A phenylalanine in a loop near the start of the chain is the landmark of this site, on a UPF0033 domain-containing protein from Gammaproteobacteria. The binder is an antibody Fv, numbered sequentially along each chain. Every binding effect described here is a prediction, drawn from structures that are themselves computed rather than measured.

Target: MSRTVVDTRFLLCPTPVLRLQERVNELVPGALIEVICTDPGCLYDIPAWCKLQGHQILDIRTQEHTHIILLEVGPQ

Starting design: VH: QVQLVESGPEMRKPGESLKISCKTSGYSFDDYYLAWVRQLPGKGLQWMGIIYPGYSEARYHPSVQGHVTMSTDSSLTTAYLQWSSLKASDTGIYYCARVSFSLFSGKIDVSWGQGTLVTVSS VL: DIQLTQSPDSLAVSLGERATINCKSSQSLLYEPVNINLLAWYQHKSGQPPKLLFFWASNRASGVSDRFSGSGSGTDFTLTIDNLQAEDVALYYCQHLWDEPYNFGQGTKLEIK

Structure prediction before any mutation:
């Protein structure tokens, strides 16, 4: 399964969510997305956005000051 | 407790250099954006830009791009704003702020320094 | 760049009365997928740093009196101060958080009549 990468490093909230929404609109359910962000607000906002939109968080990891969030695009 | 303590008032002549500081404490310096906002005489507040200390990544408002430099020293948990050549129009009050916004949380946090008065006159 | 225009530039209001400050954005600040307006209000008193009053247009920040209210959506926003008190004399600013640069409005000076 290939993964789409959405790089939102150095963007202040809410811009990472806006960028993620734009990319998800181009994908189908079941697609995997790896979101890269630095703003700690992403750690709250991206999971909350996923819950509202029906996407599933699969993994969250942090390396140094970078957060990497793996999600699966949900139905519709 | 989050604290931002700015350096004291400065008096300079046009053409001189200046570096002012914002010493922080009470939070993880490298993980949060720090913004600079200024108030010029007779004008409102102006967003000058932000810096992400963890990568020393700064972005500037177009009106100050090339005129000021933002930097940090993580070992001192201190942010800096500097000019290589001051103008009289730089006279104003300069605030640093730690900015933490979230789209979905009810926890919006902006912590300010007390402001640094910079006076530039001949 | 998104521009914010406040009106009026200044106003004088009697103690105990209502002050109304408007902010108009050059483009919509409404993030439609979640119905959130990306606008904040600040109070700035001489000799003090700016104080956040409202975020996302109508969400009251900690420590802000319930005499203050924020409303509006899209391109038009309002800050209302009821039962005006002497400590409310200040400059008031809207700021957008849509994208960089995060410009402030030009400010509104509030005075006691």
């Amino acid at each position: 399964m290939s993964r789409t990468v959405v790089d939102t490093r150095f963007l202040l909230c809410p811009t990472p969510v806006l960028r993620l929404q734009e990319r998800v609109n181009e994908l189908v359910p079941g697609a995997l997305i790896e979101v890269i962000c630095t703003d700690p607000g992403c750690l709250y906002d991206i999971p909350a956005w996923c819950k509202l939109q029906g996407h599933q968080i699969l993994d969250i990891r942090t390396q140094e000051h970078t957060h990497i969030i793996l999600l699966e695009v949900g139905p519709q | 407790q989050v604290q931002l303590v700015e350096s004291g008032p400065e008096m300079r002549k046009p053409g001189e250099s200046l570096k002012i500081s914002c010493k922080t404490s009470g939070y993880s310096f490298d993980d949060y954006y720090l913004a600079w906002v200024r108030q010029l005489p007779g004008k409102g507040l102006q967003w000058m830009g932000i810096i992400y200390p963890g990568y020393s990544e700064a972005r500037y408002h177009p009106s100050v791009q090339g005129h000021v430099t933002m930097s940090t020293d993580s070992s001192l948990t201190t942010a800096y704003l500097q000019w290589s050549s001051l103008k009289a129009s730089d006279t104003g009050i300069y605030y640093c702020a730690r900015v933490s916004f979230s789209l979905f949380s009810g926890k919006i946090d902006v912590s300010w320094g007390q402001g640094t008065l910079v006076t530039v006159s001949s | 760049d998104i521009q914010l225009t406040q009106s009026p530039d200044s106003l004088a209001v009697s103690l105990g009365e209502r002050a109304t400050i408007n902010c108009k954005s050059s483009q919509s600040l409404l993030y439609e997928p979640v119905n959130i307006n990306l606008l904040a209000w600040y109070q700035h008193k001489s000799g003090q740093p700016p104080k956040l009053l409202f975020f996302w247009a109508s969400n009251r920040a900690s420590g802000v009196s319930d005499r203050f209210s924020g409303s509006g959506s899209g391109t038009d926003f309002t800050l209302t101060i009821d039962n005006l008190q002497a400590e409310d004399v200040a400059l008031y600013y809207c700021q957008h958080l849509w994208d960089e640069p995060y410009n402030f409005g030009q400010g509104t000076k509030l005075e006691i009549k």

At the start, heavy-chain CDR-H1 and CDR-H2 surround that residue, the target's Phe10, along with its Thr38 and His65. CDR-H3 meets the helix bearing Asp45 and Trp49, while the light chain lies against Leu12, Pro14, Val17 and Leu18. Each mutant is compared with the baseline, the best design so far.

## Mutant 1

What does heavy-chain R59P do in CDR-H2?

Prediction: It is expected to help, and becomes the baseline. Arg59 hydrogen-bonds to the backbone of target Phe10, whereas proline simply rests against that residue. Light-chain Tyr31, Leu38 and Trp56 gain contacts with target Gln21, Leu18 and Pro14, respectively, while some heavy-chain contacts fade. The benefit may therefore come from a shift in the whole pose.

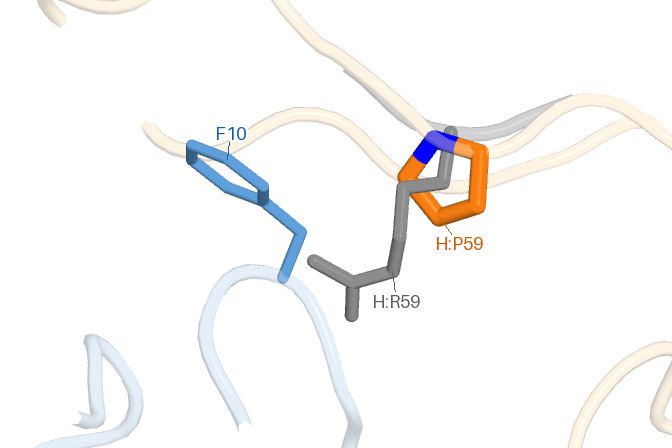
Heavy-chain R59P beside target Phe10, with the old side chain gray, the new one orange and target residues blue. Dashes in these pictures mark polar contacts in a single prediction; a bond that most other predictions lack is treated as absent in the text.

## Mutant 2

What happens when heavy-chain Y33F removes a hydroxyl from CDR-H1?

Prediction: The mutation is predicted to be harmless, and the baseline stays. Hydrogen bonds to target Thr38 and the backbone of Phe10 and Leu11 disappear, but the ring still covers Phe10, Leu11, Leu12 and Asp39. This suggests that the ring matters more than its hydroxyl.

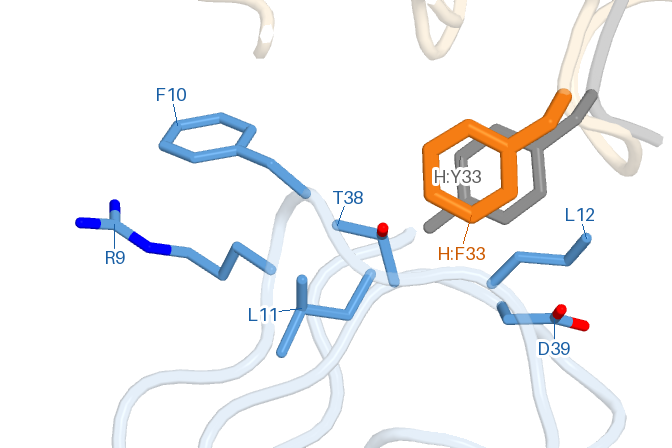
Heavy-chain Y33F with target Phe10, Leu11, Leu12, Thr38 and Asp39.

## Mutant 3

How does heavy-chain Y33R + Y52M + Y55K + L103R fare?

Prediction: It is expected to hurt greatly. In the baseline, the three tyrosines enclose target Phe10, Thr38 and His65, and heavy-chain Leu103 touches target Pro14. The mutant has no reliable modelled placement. Trading three rings and a leucine for flexible, mostly charged side chains plausibly spoils the fit, though no single mutation can be blamed.

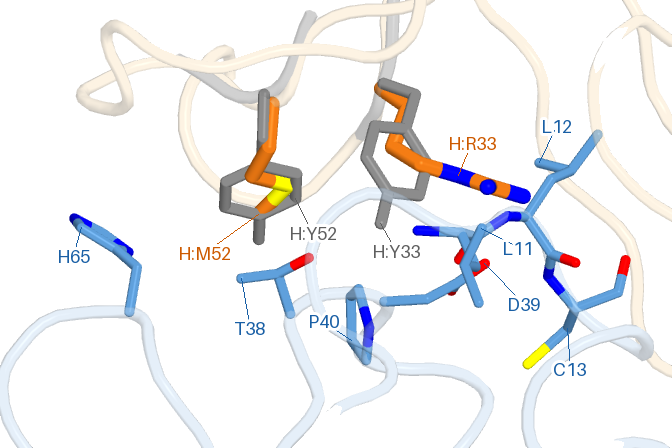
Heavy-chain Y33R and Y52M, laid onto the baseline pose, near target Leu11, Leu12, Thr38 and His65.

## Mutant 4

What about heavy-chain Y33R + I50L + Y55G + F104Y?

Prediction: This set is predicted to be very harmful, again leaving the pose uncertain. It removes two rings beside target Phe10 and alters Ile50, which only grazes that loop. It also adds a hydroxyl to Phe104, which nestles among target Tyr44, Asp45, Ala48, Trp49 and Leu52. A polar group may suit that largely hydrophobic patch poorly, but its effect is not isolated.

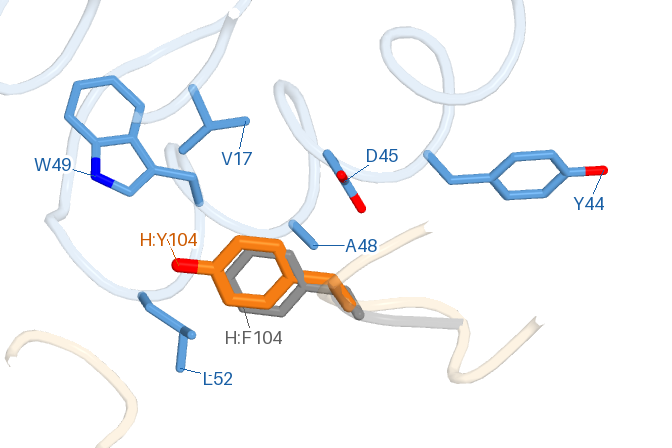
Heavy-chain F104Y with target Tyr44, Asp45, Ala48, Trp49 and Leu52.

## Mutant 5

What follows from heavy-chain Y52F + light-chain L38F?

Prediction: The pair is expected to help, and is carried forward. Heavy-chain Phe52 keeps target Thr38 and His65 but lets go of Pro40. Light-chain Phe38 meets target Pro14 and Leu18, as leucine does. A broader ring may cover those nonpolar residues better, although the contacts do not show which mutation is responsible.

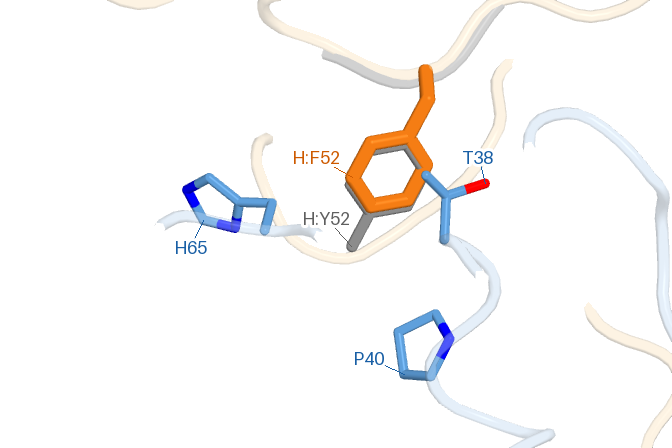
Heavy-chain Y52F with target Thr38, Pro40 and His65.

## Mutant 6

How does CDR-H3 respond to heavy-chain F101R?

Prediction: The mutation is expected to hurt. Phe101 only brushes the target, while arginine lies against target Leu12 and Cys13 and hydrogen-bonds to the Cys13 backbone. However, heavy-chain Leu103 loses target Pro14, and light-chain Tyr102 loses target Leu12. In this setting, the new bond apparently fails to repay the disturbance nearby.

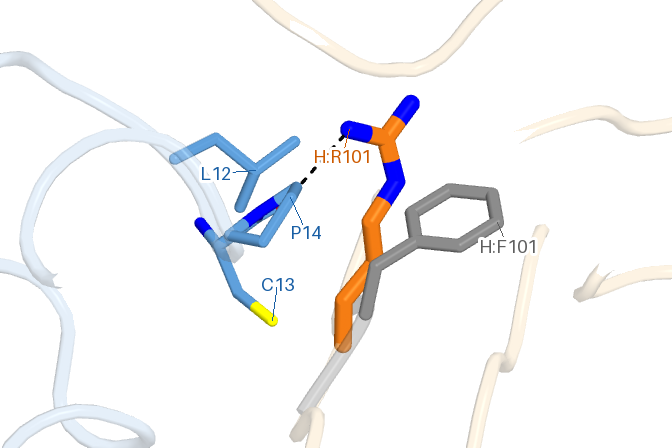
Heavy-chain F101R with target Leu12, Cys13 and Pro14.

## Mutant 7

Where does heavy-chain Y55A + E57F with light-chain W56V + Y102I lead?

Prediction: It is predicted to be strongly harmful. Both heavy-chain positions still touch target Phe10, but Ala55 cannot make tyrosine's hydrogen bond to target Thr66. The smaller light-chain residues lose steady contact, giving up target Pro14 at position 56 and Leu12 and Thr15 at position 102. The new ring at heavy-chain 57 seems a poor exchange for three lost aromatics.

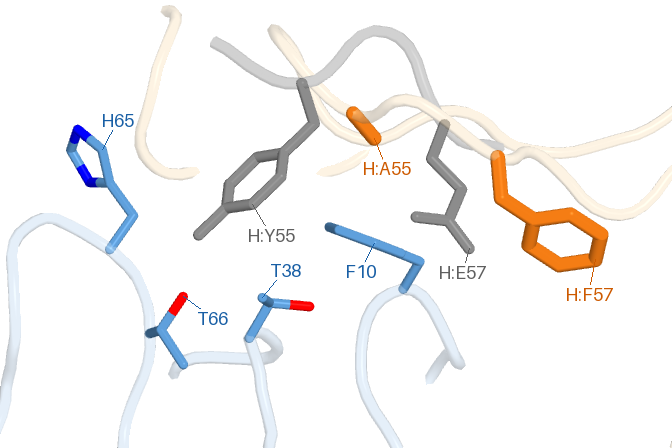
Heavy-chain Y55A and E57F with target Phe10, Thr38, His65 and Thr66.

## Mutant 8

What comes of heavy-chain Y33I + E57F with light-chain W56E + D99W?

Prediction: Together they are expected to hurt badly, and no dependable pose emerges. The mutations remove the heavy-chain ring against target Phe10 through Leu12, replace a glutamate beside Phe10, put a charge where light-chain Trp56 meets target Pro14, and forfeit the salt bridge from light-chain Asp99 to target Arg19. Any of these could contribute.

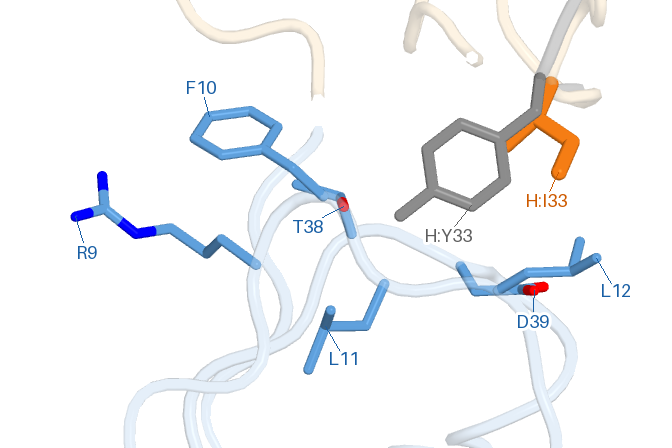
Heavy-chain Y33I, laid onto the baseline pose, near target Phe10, Leu11, Leu12 and Asp39.

## Mutant 9

What is the effect of heavy-chain Y33F + light-chain W98R?

Prediction: This pairing is predicted to be harmful. Phe33 again keeps its packing without the hydrogen bonds. Arg98, like tryptophan, touches target Leu18 and bonds through its backbone to Thr15, but light-chain Tyr31 stops packing against target Val17 and Trp49. Since Y33F alone makes little difference in an earlier baseline, suspicion falls tentatively on W98R.

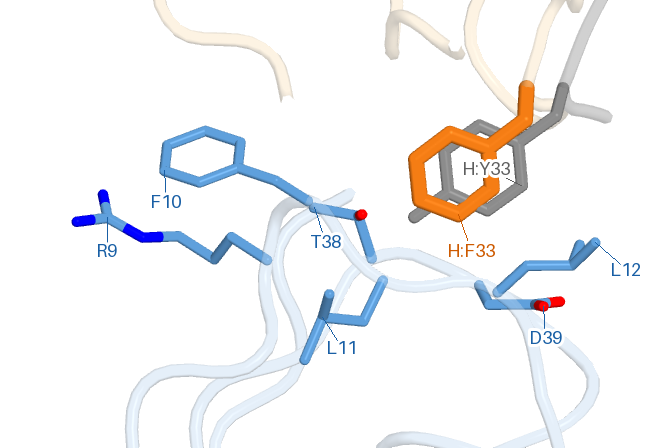
Heavy-chain Y33F with target Phe10, Leu11, Leu12, Thr38 and Asp39.

## Mutant 10

What does light-chain Y31F change in CDR-L1?

Prediction: It is predicted to be harmless, leaving the baseline in place. Hydrogen bonds to target Gln21 and Trp49 vanish, but the ring stays against Val17, Leu18 and Trp49 and now packs against Gln21. Light-chain Pro33 also reaches target Trp49, so added packing may offset the lost bonds.

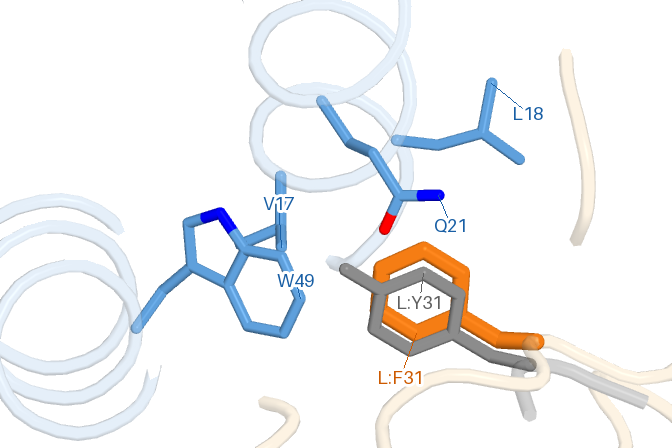
Light-chain Y31F with target Val17, Leu18, Gln21 and Trp49.

## Mutant 11

How do heavy-chain Y33F + P59R + F101R and light-chain W98R behave together?

Prediction: The combination is expected to help, and all four mutations enter the baseline. The restored Arg59 both packs against target Phe10 and bonds to its backbone, while Arg101 bonds to the backbone of target Cys13. Phe33 keeps its packing, and light-chain Arg98 retains target Leu18 but loses Thr15. Heavy-chain Tyr55 gains target His65, and heavy-chain Phe104 gains target Val17.

None of these mutations has looked favorable before. Their value evidently depends on their company, and the credit belongs to the set.

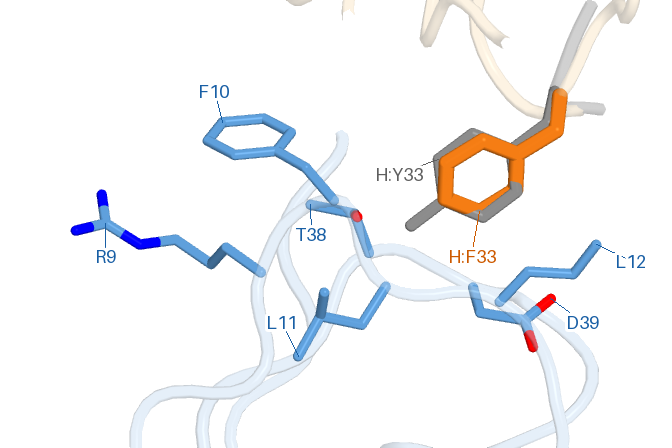
Heavy-chain Y33F with target Phe10, Leu11, Leu12, Thr38 and Asp39.

## Mutant 12

What does heavy-chain F52Y + Y55E + R101F + S105R bring?

Prediction: It is expected to hurt severely. Tyr52 loses target His65, and Glu55 keeps only Phe10, abandoning Thr38, His65 and Thr66. Phe101 still packs against target Leu12 and Cys13 but cannot make arginine's hydrogen bond, while Arg105 touches target Tyr44 as serine does. The weakened hold around His65 is a plausible cause.

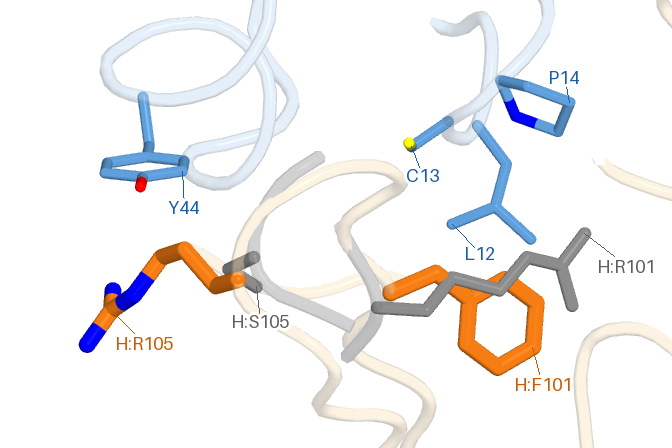
Heavy-chain R101F and S105R with target Leu12, Cys13, Pro14 and Tyr44.

## Mutant 13

And heavy-chain L34I + Y55E + S105R with light-chain F38L?

Prediction: This mutant is predicted to be very harmful. Heavy-chain position 34 makes no steady contact either way, and position 105 stays on target Tyr44. Glu55 again keeps only target Phe10, and light-chain Leu38 holds target Pro14 but loses Leu18. The contacts point toward Y55E, perhaps also disfavored by target Glu64 nearby, but both mutants carrying it share S105R.

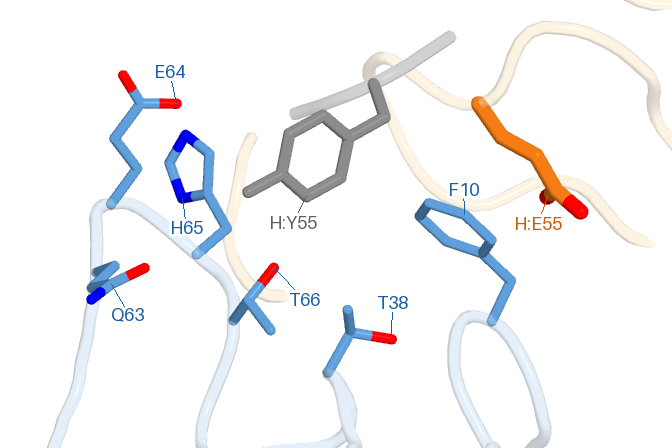
Heavy-chain Y55E with target Phe10, Thr38, Glu64, His65 and Thr66.

## Mutant 14

What results from heavy-chain F52Q + L103W?

Prediction: The two are expected to hurt. Gln52 forms hydrogen bonds with target Thr38 but gives up Phe10 and His65. Trp103 keeps the backbone bond to target Asp45 and touches Pro14 instead of Val17. Next door, heavy-chain Phe104 loses target Tyr44, Ala48 and Leu52, suggesting that the bulky tryptophan displaces it.

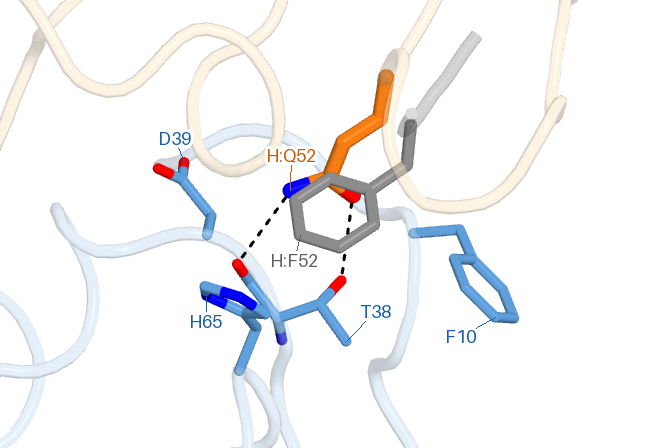
Heavy-chain F52Q with target Phe10, Thr38, Asp39 and His65.

## Mutant 15

What happens with a negative charge from light-chain Y31E?

Prediction: The mutation is predicted to be harmless, and the baseline is kept. Glutamate preserves the contact with target Leu18 and the hydrogen bond to Gln21, losing the bond to Trp49. Heavy-chain Leu103 gains target Cys13, Pro14 and Asp45, which may compensate. A ring appears optional at light-chain position 31.

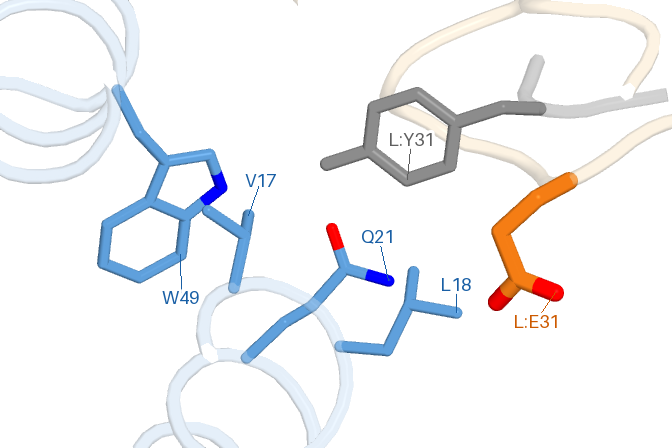
Light-chain Y31E with target Val17, Leu18, Gln21 and Trp49.

## Mutant 16

How does heavy-chain F52S + R59V + R101S + S105F turn out?

Prediction: It is expected to hurt a great deal. Ser52 keeps only target Phe10, and Val59 loses steady contact. Phe105 leaves target Tyr44, as does its neighbor Phe104. Ser101 preserves arginine's contacts, including the bond to target Cys13, so the damage probably arises at the other positions.

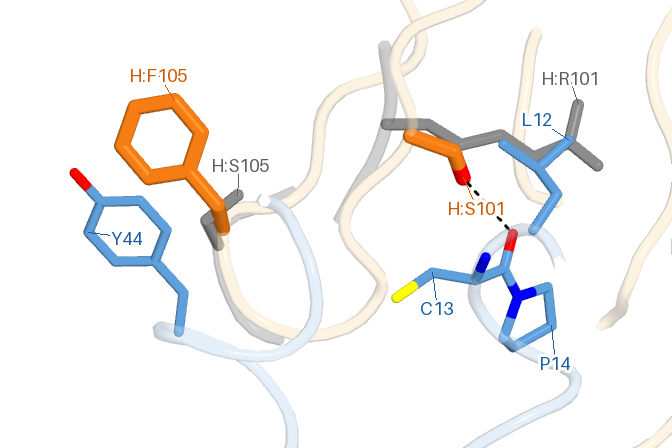
Heavy-chain R101S and S105F with target Leu12, Cys13, Pro14 and Tyr44.

## Mutant 17

What about heavy-chain D31Y + F33V with light-chain F38R + R98Y?

Prediction: The set is predicted to be highly harmful. Heavy-chain Tyr31 swaps a hydrogen bond to target His65 for contact with Pro40, and Val33 reaches only Leu12 of the ring's four partners. Light-chain Arg38 and Tyr98 merely skim target Pro14 and Leu18. Thinner packing from both chains likely explains the drop.

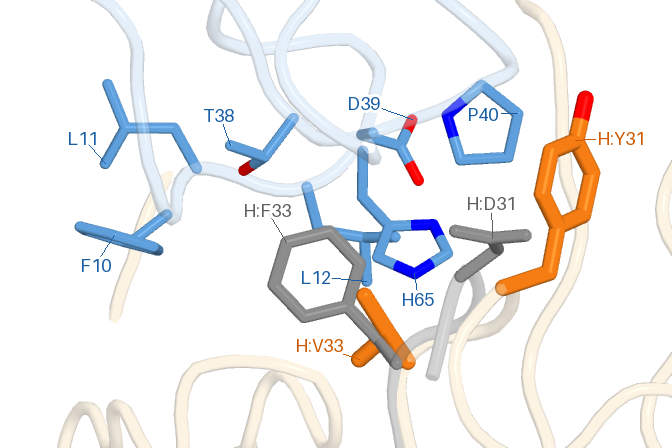
Heavy-chain F33V and D31Y with target Phe10, Leu11, Leu12, Pro40 and His65.

## Mutant 18

What happens with a positive charge from light-chain Y31R?

Prediction: It is expected to hurt. Arginine stays on target Leu18 and forms a salt bridge with Glu22, but loses the hydrogen bonds to Gln21 and Trp49. Heavy-chain Ile50 also loses target Leu12. Tyrosine, phenylalanine and glutamate all engage Gln21 in some way, so leaving it may cost more than the salt bridge returns.

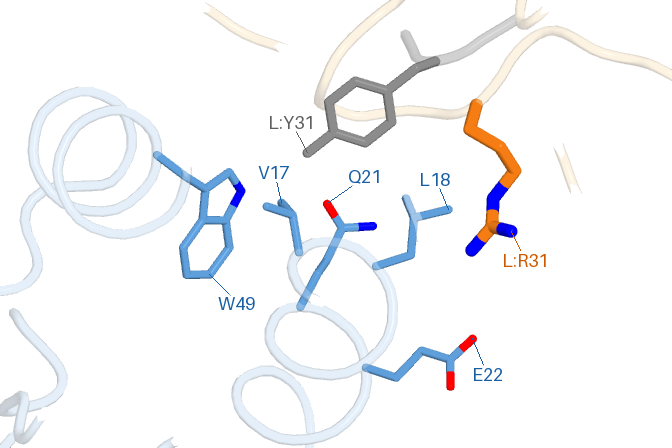
Light-chain Y31R with target Leu18, Gln21, Glu22 and Trp49.

## What the target wants

The best design is mutant 11, predicted to be far better than the start. Its net mutations are heavy-chain Y33F + Y52F + F101R and light-chain L38F + W98R.

Final design: VH: QVQLVESGPEMRKPGESLKISCKTSGYSFDDYFLAWVRQLPGKGLQWMGIIFPGYSEARYHPSVQGHVTMSTDSSLTTAYLQWSSLKASDTGIYYCARVSRSLFSGKIDVSWGQGTLVTVSS VL: DIQLTQSPDSLAVSLGERATINCKSSQSLLYEPVNINFLAWYQHKSGQPPKLLFFWASNRASGVSDRFSGSGSGTDFTLTIDNLQAEDVALYYCQHLRDEPYNFGQGTKLEIK

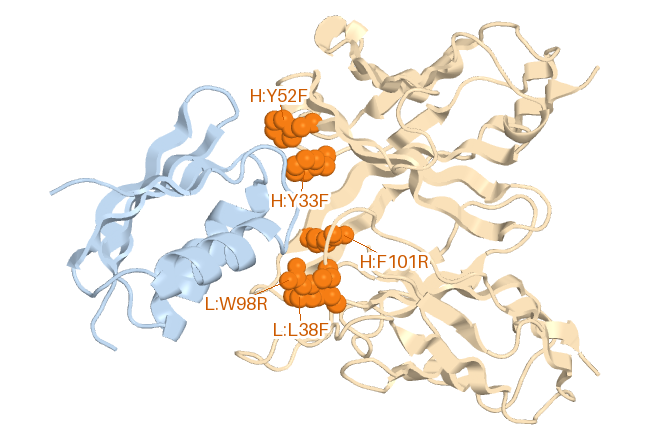
The whole final complex, with the target pale blue, the binder pale orange and side chains that differ from the start as orange spheres.

The predictions favor aromatic rings at heavy-chain 33, 52 and 55, covering the target's Phe10 loop, Thr38 and His65. Phenylalanine serves at the first two, while tyrosine at 55 adds hydrogen bonds to His65 and Thr66. Every mutant that gives up one of these rings fares worse, though always alongside other mutations.

In CDR-H3, the favored arrangement keeps Phe104 among target Tyr44, Ala48, Trp49 and Leu52, flanked by Leu103 and a small Ser105, with Ser102 and the loop backbone bonding to target Asp45. Light-chain Phe38 supplies a nonpolar face for target Pro14 and Leu18, and light-chain 31 accepts tyrosine, phenylalanine or glutamate. Arginines at heavy-chain 59 and 101 and light-chain 98 are favored as a group, together with heavy-chain Phe33.

The predictions argue against small or charged replacements for the heavy-chain rings, bulk beside Phe104, and arginine at light-chain 31. A new hydrogen bond or salt bridge is not expected to improve binding reliably when it costs the packing around it.